Sequential substitutions in a two-helix minibinder against a DUF192 domain-containing protein

The target was a DUF192 domain-containing protein from Methanosarcinales. The chosen site posed a mixed chemical problem: methionine, phenylalanine, leucine and tryptophan side chains offered greasy surface, while arginine, histidine, tyrosine and exposed backbone groups called for charged or hydrogen-bonding partners. A binder had to serve both at once. The 69-residue starting design approached the site with two helices. All structures and outcomes below are model predictions; none was measured in an experiment.

Target sequence: MMLLKYDGTPIATHIECVTTMFRMMRGLMFRRKVPDDYAMVFVFPKPRNGSIHTLFMRFPIDVIFLNNDKIIIDIARLNPWTGYKHVRNVSYIIEMNAGVSDRYELATGTRLIFDTVATSISDQA
Starting design, the first reference: NSEDVEELIDEAIKELVEQNKKLAKKIAKKDKGLSKEELYDALEEKAGSEVKKKLMALMALMEELEDEN

In the starting model, the first helix faced mainly the target's Arg48, Ser51, His53 and Tyr84, and the second ran from Trp81 past Phe56 to Met21 and Phe22. Each mutant was compared with the reference current at that point.

1. Three substitutions were made in the second helix: leucine in place of Tyr40, glycine in place of Leu43 and histidine in place of Leu55. Tyr40 had packed against the target's Asn79, Pro80 and Trp81, Leu43 against Trp81, and Leu55 against the target's Met29, Leu55 and Phe56. Together they were predicted to be a large loss for binding, and the reference stayed unchanged. No dependable interface was modelled, perhaps because greasy surface was given up at Leu43 and Leu55.

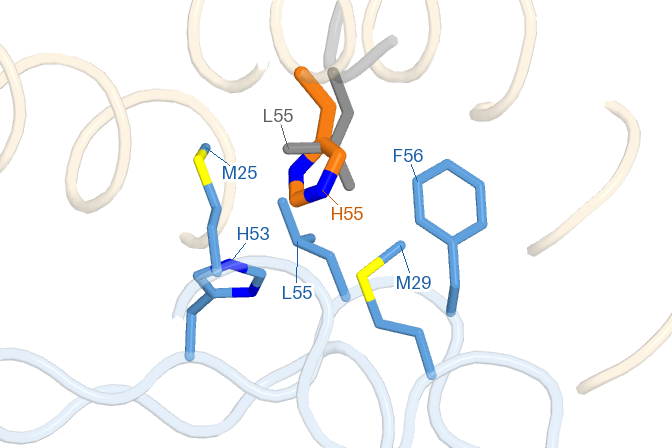
Histidine in place of binder Leu55 (old side chain gray, new one orange), with target residues Met25, Met29, His53, Leu55 and Phe56 in blue. Only one of the repeated predictions is pictured each time, with dashes for its possible hydrogen bonds; the text goes by what most predictions agree on, which may be fewer bonds.

2. Alanine was placed at Lys14 in the first helix and leucine at Glu44 in the second. Lys14 had packed against the target's Tyr84, and Glu44 against Trp81. Regarding the target, the mutant was predicted to be a far worse binder than the reference, which was kept. Ala14 still met Tyr84, and Leu44 added Phe56 to Trp81, but hydrogen bonds from Asp10, Asn20 and Glu66 elsewhere in the interface disappeared. Their loss may have outweighed the added greasy contact.

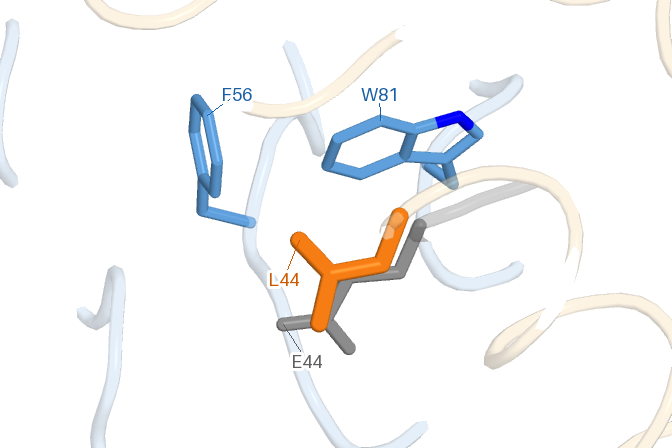
Leucine in place of binder Glu44, with target residues Phe56 and Trp81.

3. Serine replaced Asn1, in the loop before the first helix, and lysine replaced Glu44. Asn1 had no steady contact with the target; Glu44 packed against Trp81. This mutant was modelled as outperforming the reference, and it became the new reference. Lys44 kept the contact with Trp81, and its positive charge may suit an aromatic ring better than glutamate's negative one. Ser1 still touched nothing steadily, though its share was not tested separately.

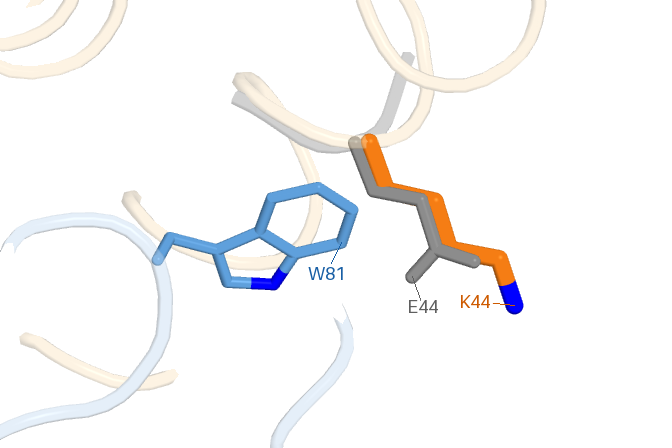
Lysine in place of binder Glu44, with target residue Trp81.

4. Near the end of the second helix, leucine was placed at Met62 and methionine at Glu66. Met62 had packed against the target's Met21 and Met25. Glu66 had packed against Thr20 and Met21 and hydrogen-bonded to the backbone of Met21 and Phe22. Adding both was expected to make binding much weaker, so the reference stood. Leu62 retained its contacts, whereas Met66 had none that were steady; methionine cannot replace the hydrogen bonds of a carboxylate.

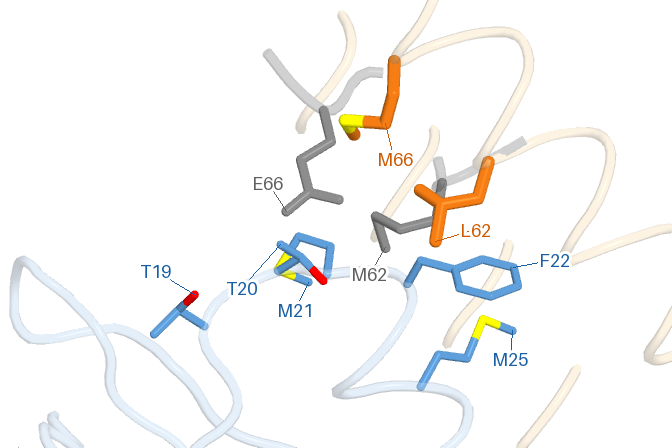
Methionine in place of binder Glu66 and leucine in place of Met62, with target residues Thr19, Thr20, Met21, Phe22 and Met25.

5. Asparagine was placed at Asp10, tyrosine at Val17 and tyrosine at Leu58. In the first helix, Asp10 had hydrogen-bonded to the target's Ser51 and Tyr84, and Val17 had packed against Leu55, Thr82, Gly83 and Tyr84. Leu58, in the second helix, only grazed Met25. The combination was predicted to be a large loss for binding and was not carried forward. No reliable interface remained to examine; the bulk of tyrosine at position 17 was one possible cause.

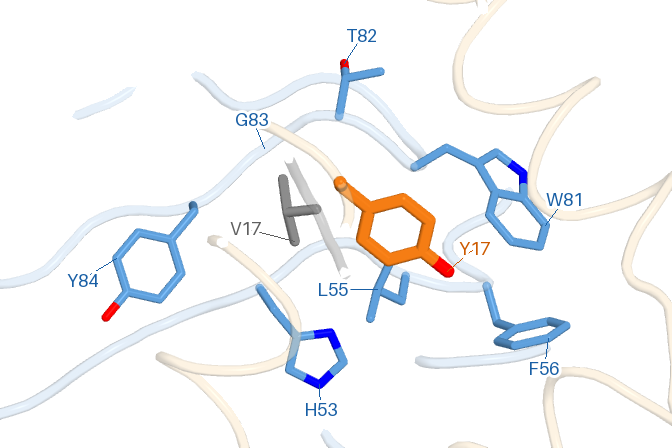
Tyrosine in place of binder Val17, laid onto the earlier design's pose, with target residues His53, Leu55, Phe56, Trp81, Thr82, Gly83 and Tyr84.

6. The second helix received phenylalanine at Tyr40, lysine at Leu55 and tyrosine at Met62. Tyr40 had packed against the target's Asn79, Pro80 and Trp81, Leu55 against Met29, Leu55 and Phe56, and Met62 against Met21 and Met25. Regarding the target, this mutant was predicted to be a far worse binder than the reference, which was retained. The interface could not be modelled with confidence. A charged lysine among greasy residues at position 55 was a plausible contributor.

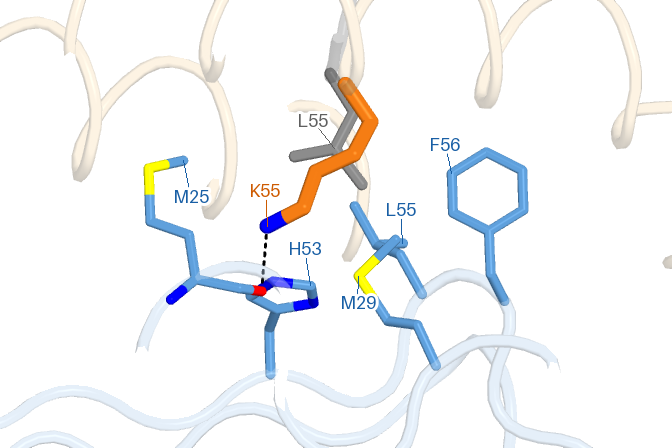
Lysine in place of binder Leu55, with target residues Met25, Met29, His53, Leu55 and Phe56.

7. Leucine replaced both Val17 and Ala24 in the first helix, and tyrosine replaced Leu58 in the second. Val17 had packed against the target's Leu55, Thr82, Gly83 and Tyr84, while Ala24 and Leu58 lay only lightly against Thr82 and Met25. The mutant was modelled as falling far short of the reference, which did not change. With no trustworthy contacts, the cause was unclear, though all three new side chains were larger than the old ones.

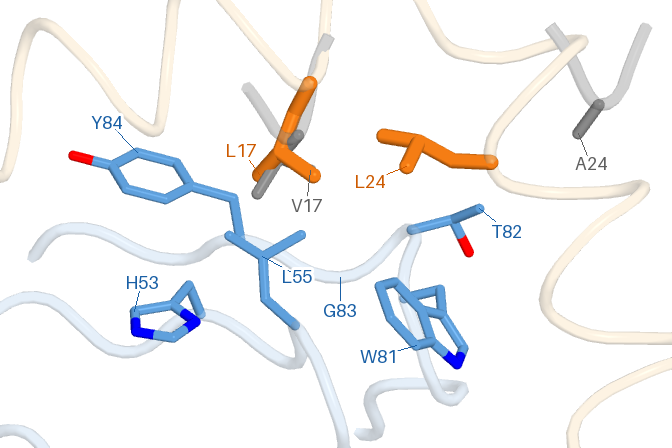
Leucine in place of binder Val17 and Ala24, with target residues His53, Leu55, Trp81, Thr82, Gly83 and Tyr84.

8. Phenylalanine was placed at Asn20 in the first helix, with tyrosine at Leu55 and leucine at Glu63 in the second. Asn20 had hydrogen-bonded to the backbone of Trp81, Leu55 had packed against the target's Met29, Leu55 and Phe56, and Glu63 against Phe22. These substitutions were expected to make binding much weaker, and the reference was kept. Phe20 packed against Trp81, Tyr55 hydrogen-bonded to His53 and the backbone of Met25, and Leu63 stayed on Phe22. However, Asn20's hydrogen bond was gone, and Asp10 lost Tyr84; these polar losses may have mattered more than the gains.

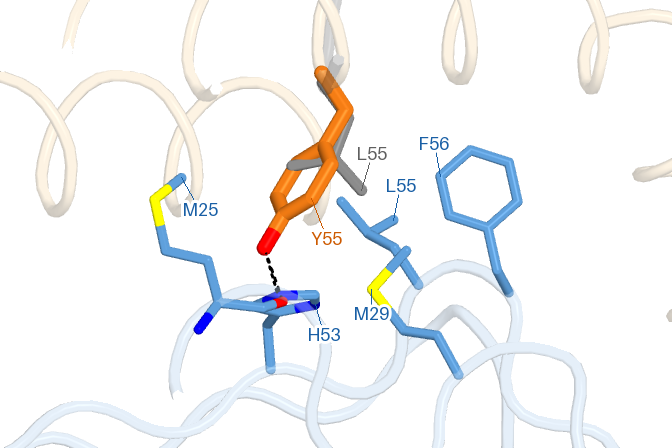
Tyrosine in place of binder Leu55, with target residues Met25, Met29, His53, Leu55 and Phe56.

9. Isoleucine was placed at Glu6 in the first helix and lysine at Leu43 in the second. Glu6 had formed a salt bridge with the target's Arg48, and Leu43 had packed against Trp81. The pair was predicted to be a large loss for binding, leaving the reference in place. No firm interface was modelled. Isoleucine cannot pair with arginine's charge, but the effect of Lys43 was not separated from it.

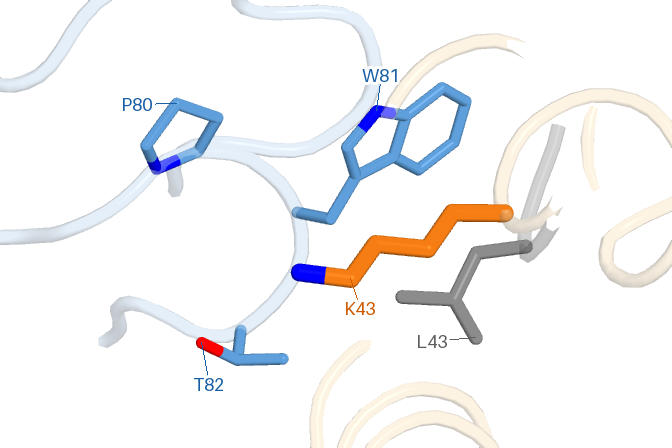
Lysine in place of binder Leu43, with target residues Pro80, Trp81 and Thr82.

10. Phenylalanine replaced both Leu43 and Lys44, neighbors in the second helix that had each packed against the target's Trp81. Regarding the target, the mutant was predicted to be a far worse binder than the reference, which remained. The model gave no dependable contacts to explain this. Extra aromatic bulk and the loss of lysine's charge were both possible reasons.

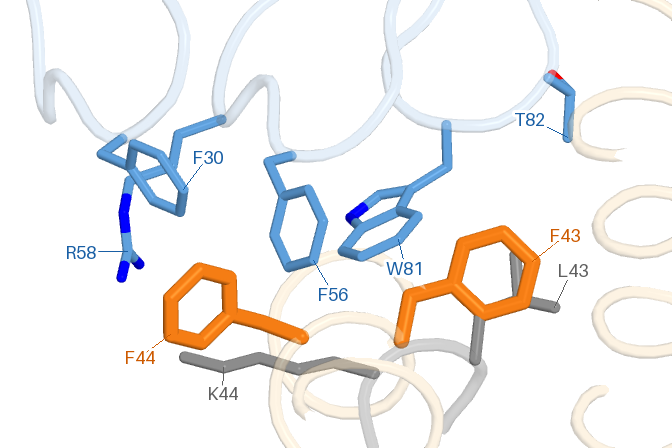
Phenylalanine in place of binder Lys44 and Leu43, with target residues Phe30, Phe56, Arg58, Trp81 and Thr82.

11. Tyrosine was placed at Leu8 in the first helix, with alanine at Tyr40 and lysine at Glu63 in the second. Leu8 had no steady target contact, Tyr40 had packed against Asn79, Pro80 and Trp81, and Glu63 against Phe22. This mutant was modelled as outperforming the reference, and it replaced it. Ala40 kept only slight contact with Pro80 and Trp81, Lys63 stayed on Phe22, and Val51 now also packed against Trp81. Tyrosine's bulk at position 40 was apparently dispensable; which substitution helped was not resolved.

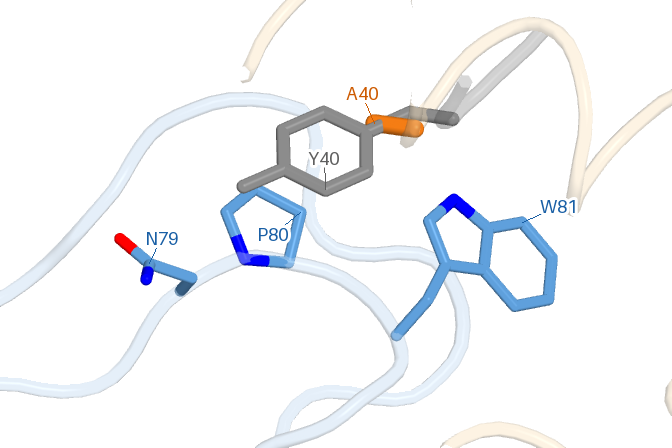
Alanine in place of binder Tyr40, with target residues Asn79, Pro80 and Trp81.

12. Glutamine replaced Lys21 in the first helix, and arginine and serine replaced Ala47 and Met56 in the second. Lys21 had packed against the target's Thr82, Ala47 had no steady contact, and Met56 had packed against Phe30. Together they were expected to make binding tighter, and this mutant became the reference. Gln21 kept Thr82 and added a hydrogen bond to its backbone, a plausible source of gain. Arg47 made no steady contact, and Ser56 lost Phe30.

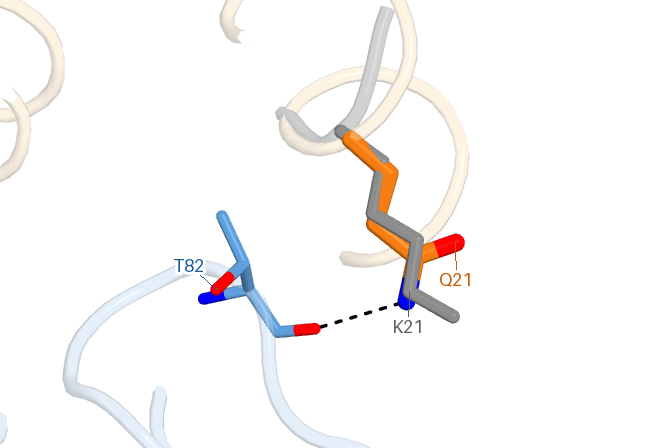
Glutamine in place of binder Lys21, with target residue Thr82.

13. Arginine was placed at Gln21, leucine at Lys52 and aspartate at Glu66. Gln21 had packed against the target's Thr82 and hydrogen-bonded to its backbone, Lys52 had packed against Phe56, and Glu66 had held Thr20, Met21 and Phe22. The set was predicted to be roughly binding-neutral, and the reference was not replaced. All these contacts persisted, including both hydrogen bonds from position 66, where aspartate preserved the acidic group.

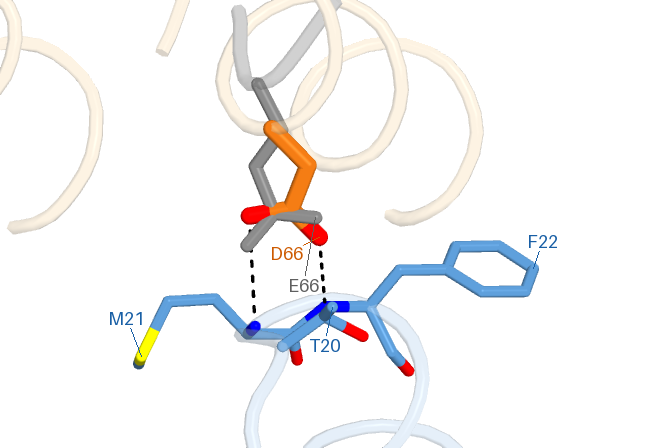
Aspartate in place of binder Glu66, with target residues Thr20, Met21 and Phe22.

14. Glutamine was placed at Met62 and aspartate at Glu66 in the second helix. Met62 had packed against the target's Met21 and Met25; Glu66 had packed against Thr20 and Met21 and hydrogen-bonded to the backbone of Met21 and Phe22. Regarding the target, the mutant was predicted to be about as good a binder as the reference, which was kept. Gln62 added Phe22 to its contacts, while Asp66 kept its hydrogen bonds but lost Thr20. Glutamine's length may have let it cover the same greasy patch.

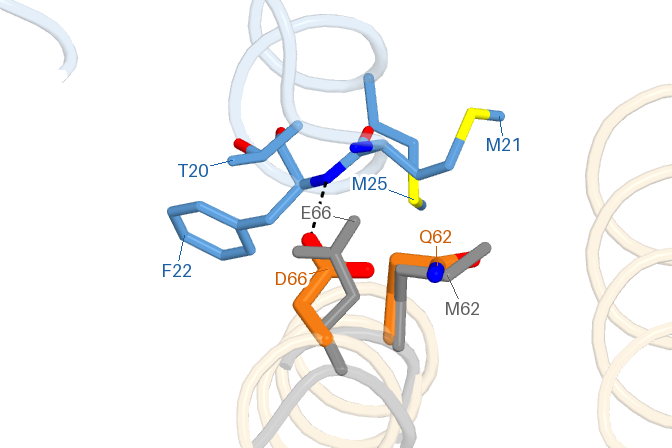
Aspartate in place of binder Glu66 and glutamine in place of Met62, with target residues Thr20, Met21, Phe22 and Met25.

15. Glutamate replaced Asp10 in the first helix, glycine replaced Lys32 in the loop between helices, and aspartate replaced Glu66. Asp10 had hydrogen-bonded to the target's Ser51 and Tyr84 and packed against Tyr84; Lys32 had no steady contact; Glu66 had held Thr20, Met21 and Phe22. This mutant was modelled as roughly matching the reference, which stayed. Glu10 kept both hydrogen bonds and added one to His86, while Asp66 kept its contacts. Retained acidity at both positions fits the small effect.

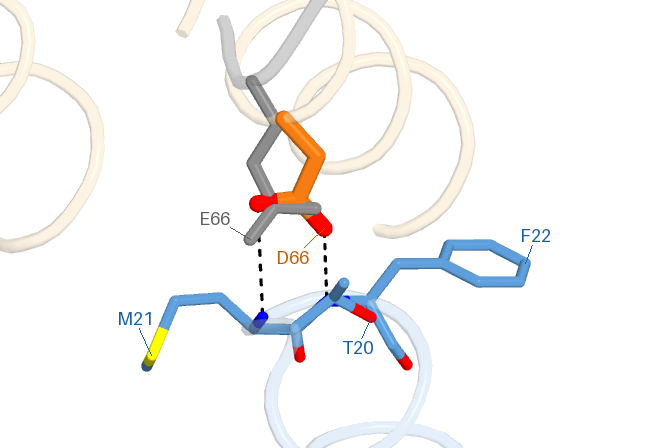
Aspartate in place of binder Glu66, with target residues Thr20, Met21 and Phe22.

16. The second helix received proline at Lys36, isoleucine at Leu43 and aspartate at Glu66. Lys36 had merely brushed the target's Asn79, Leu43 had packed against Trp81, and Glu66 had held Thr20, Met21 and Phe22. Adding all three was expected to make little difference to binding, and the reference was unchanged. The old contacts survived, and Ala40 now packed against Pro80. Isoleucine is as greasy as leucine and similar in size.

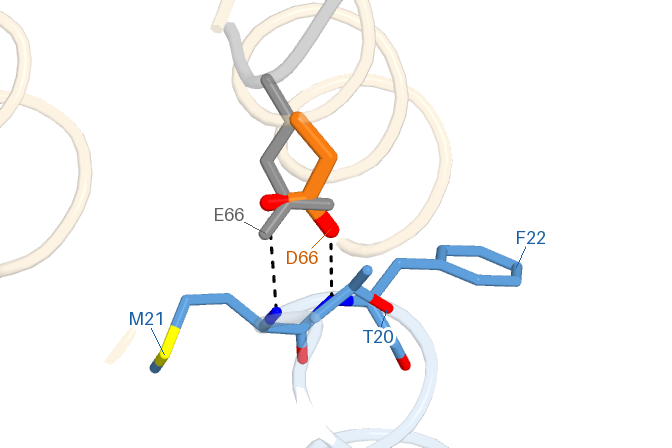
Aspartate in place of binder Glu66, with target residues Thr20, Met21 and Phe22.

17. Valine was placed at Ile13 in the first helix and alanine at Lys36 in the second. Ile13 had packed against the target's His53, and Lys36 had lightly touched Asn79. The pair was predicted to be about binding-neutral, so the reference remained. Both contacts persisted and Ala40 gained Pro80. Valine is slightly smaller than isoleucine but equally nonpolar.

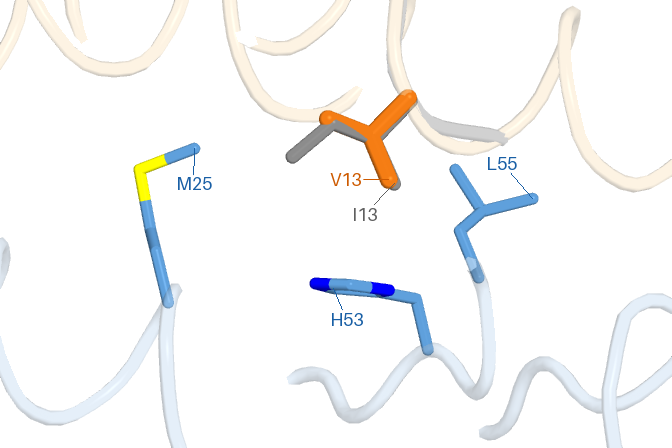
Valine in place of binder Ile13, with target residues Met25, His53 and Leu55.

18. Tryptophan was placed at Glu6 and phenylalanine at Leu16 in the first helix, with proline at Lys36 in the second. Glu6 had formed a salt bridge with the target's Arg48, Leu16 had packed against the target's Leu55, and Lys36 had only skimmed Asn79. Regarding the target, the mutant was predicted to be a worse binder than the reference, which was retained. Trp6 packed against Met21 instead, Phe16 stayed on Leu55, and Ile13 and Ala40 gained Met25 and Pro80. The lost salt bridge may have cost more than these contacts returned.

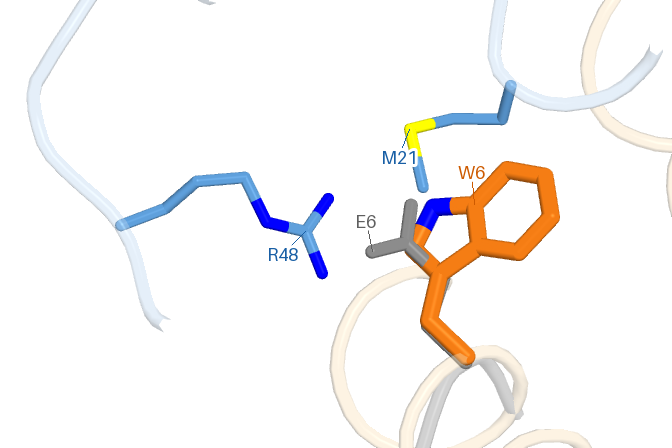
Tryptophan in place of binder Glu6, with target residues Met21 and Arg48.

19. In the second helix, asparagine replaced Gly48 and Val51, and threonine replaced Lys52. Gly48 had lain lightly against the target's Phe56 and Trp81, Val51 had packed against Leu55, Phe56 and Trp81, and Lys52 against Phe56. The mutant was modelled as falling far below the reference, which was not replaced. Asn51 kept only Phe56, Asn48 lost Trp81, and Thr52 stayed on Phe56. Polar asparagine was probably a poor match for the greasy surface that Val51 had covered.

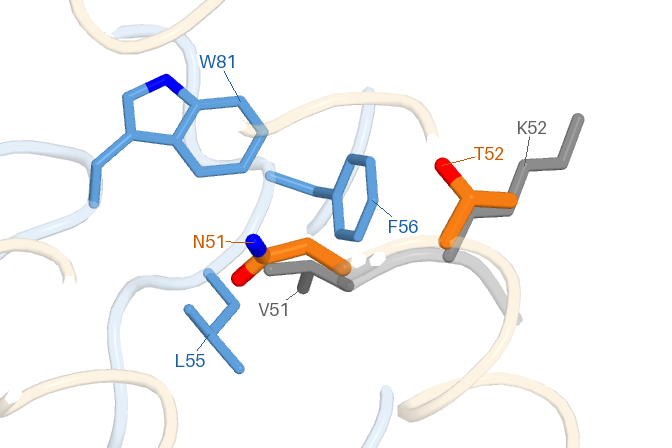
Asparagine in place of binder Val51 and threonine in place of Lys52, with target residues Leu55, Phe56 and Trp81.

The best design overall was the mutant from paragraph 12, predicted to bind far better than the starting design. It carried Ser1, Tyr8, Gln21, Ala40, Lys44, Arg47, Ser56 and Lys63.

Final design: SSEDVEEYIDEAIKELVEQNQKLAKKIAKKDKGLSKEELADALKEKRGSEVKKKLSALMALMKELEDEN

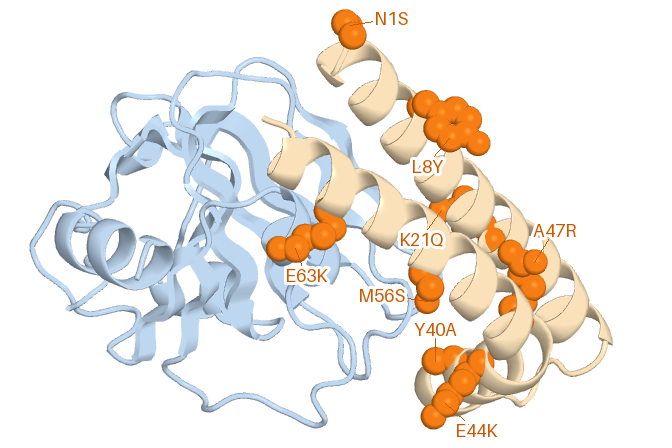
The whole final complex, with the target in pale blue, the binder in pale orange and the side chains that differ from the start as orange spheres.

What this target wants from a binder

The predictions favored a greasy core flanked by well-placed polar groups. In the binder's second helix, position 43 favored leucine or isoleucine against Trp81, position 51 valine, and position 55 leucine against the target's Leu55 and Phe56. Glycine, lysine and phenylalanine at 43, asparagine at 51, and histidine, lysine and tyrosine at 55 all appeared in much weaker mutants, though always with other substitutions. Valine at 17 was likewise the safest choice, since tyrosine and leucine there came only in failed combinations.

Acidic side chains suited three positions: glutamate at 6 opposite Arg48, aspartate or glutamate at 10 near Ser51 and Tyr84, and either acid at 66, facing the backbone of Met21 and Phe22. Position 20 favored asparagine and position 21 glutamine, with arginine also tolerated at 21; each could hydrogen-bond to the target's backbone. Lysine at 44 was favored beside Trp81, where leucine and phenylalanine appeared in failing mutants.

Some positions were more forgiving: valine served at 13, glutamine at 62, and alanine or proline at 36 in near-neutral mutants, and alanine at 40 was part of an improved one. The main things to avoid were polar or charged groups in the greasy core, and greasy replacements for residues holding a salt bridge or hydrogen bond. Because substitutions were always combined, these remain predicted preferences rather than isolated effects.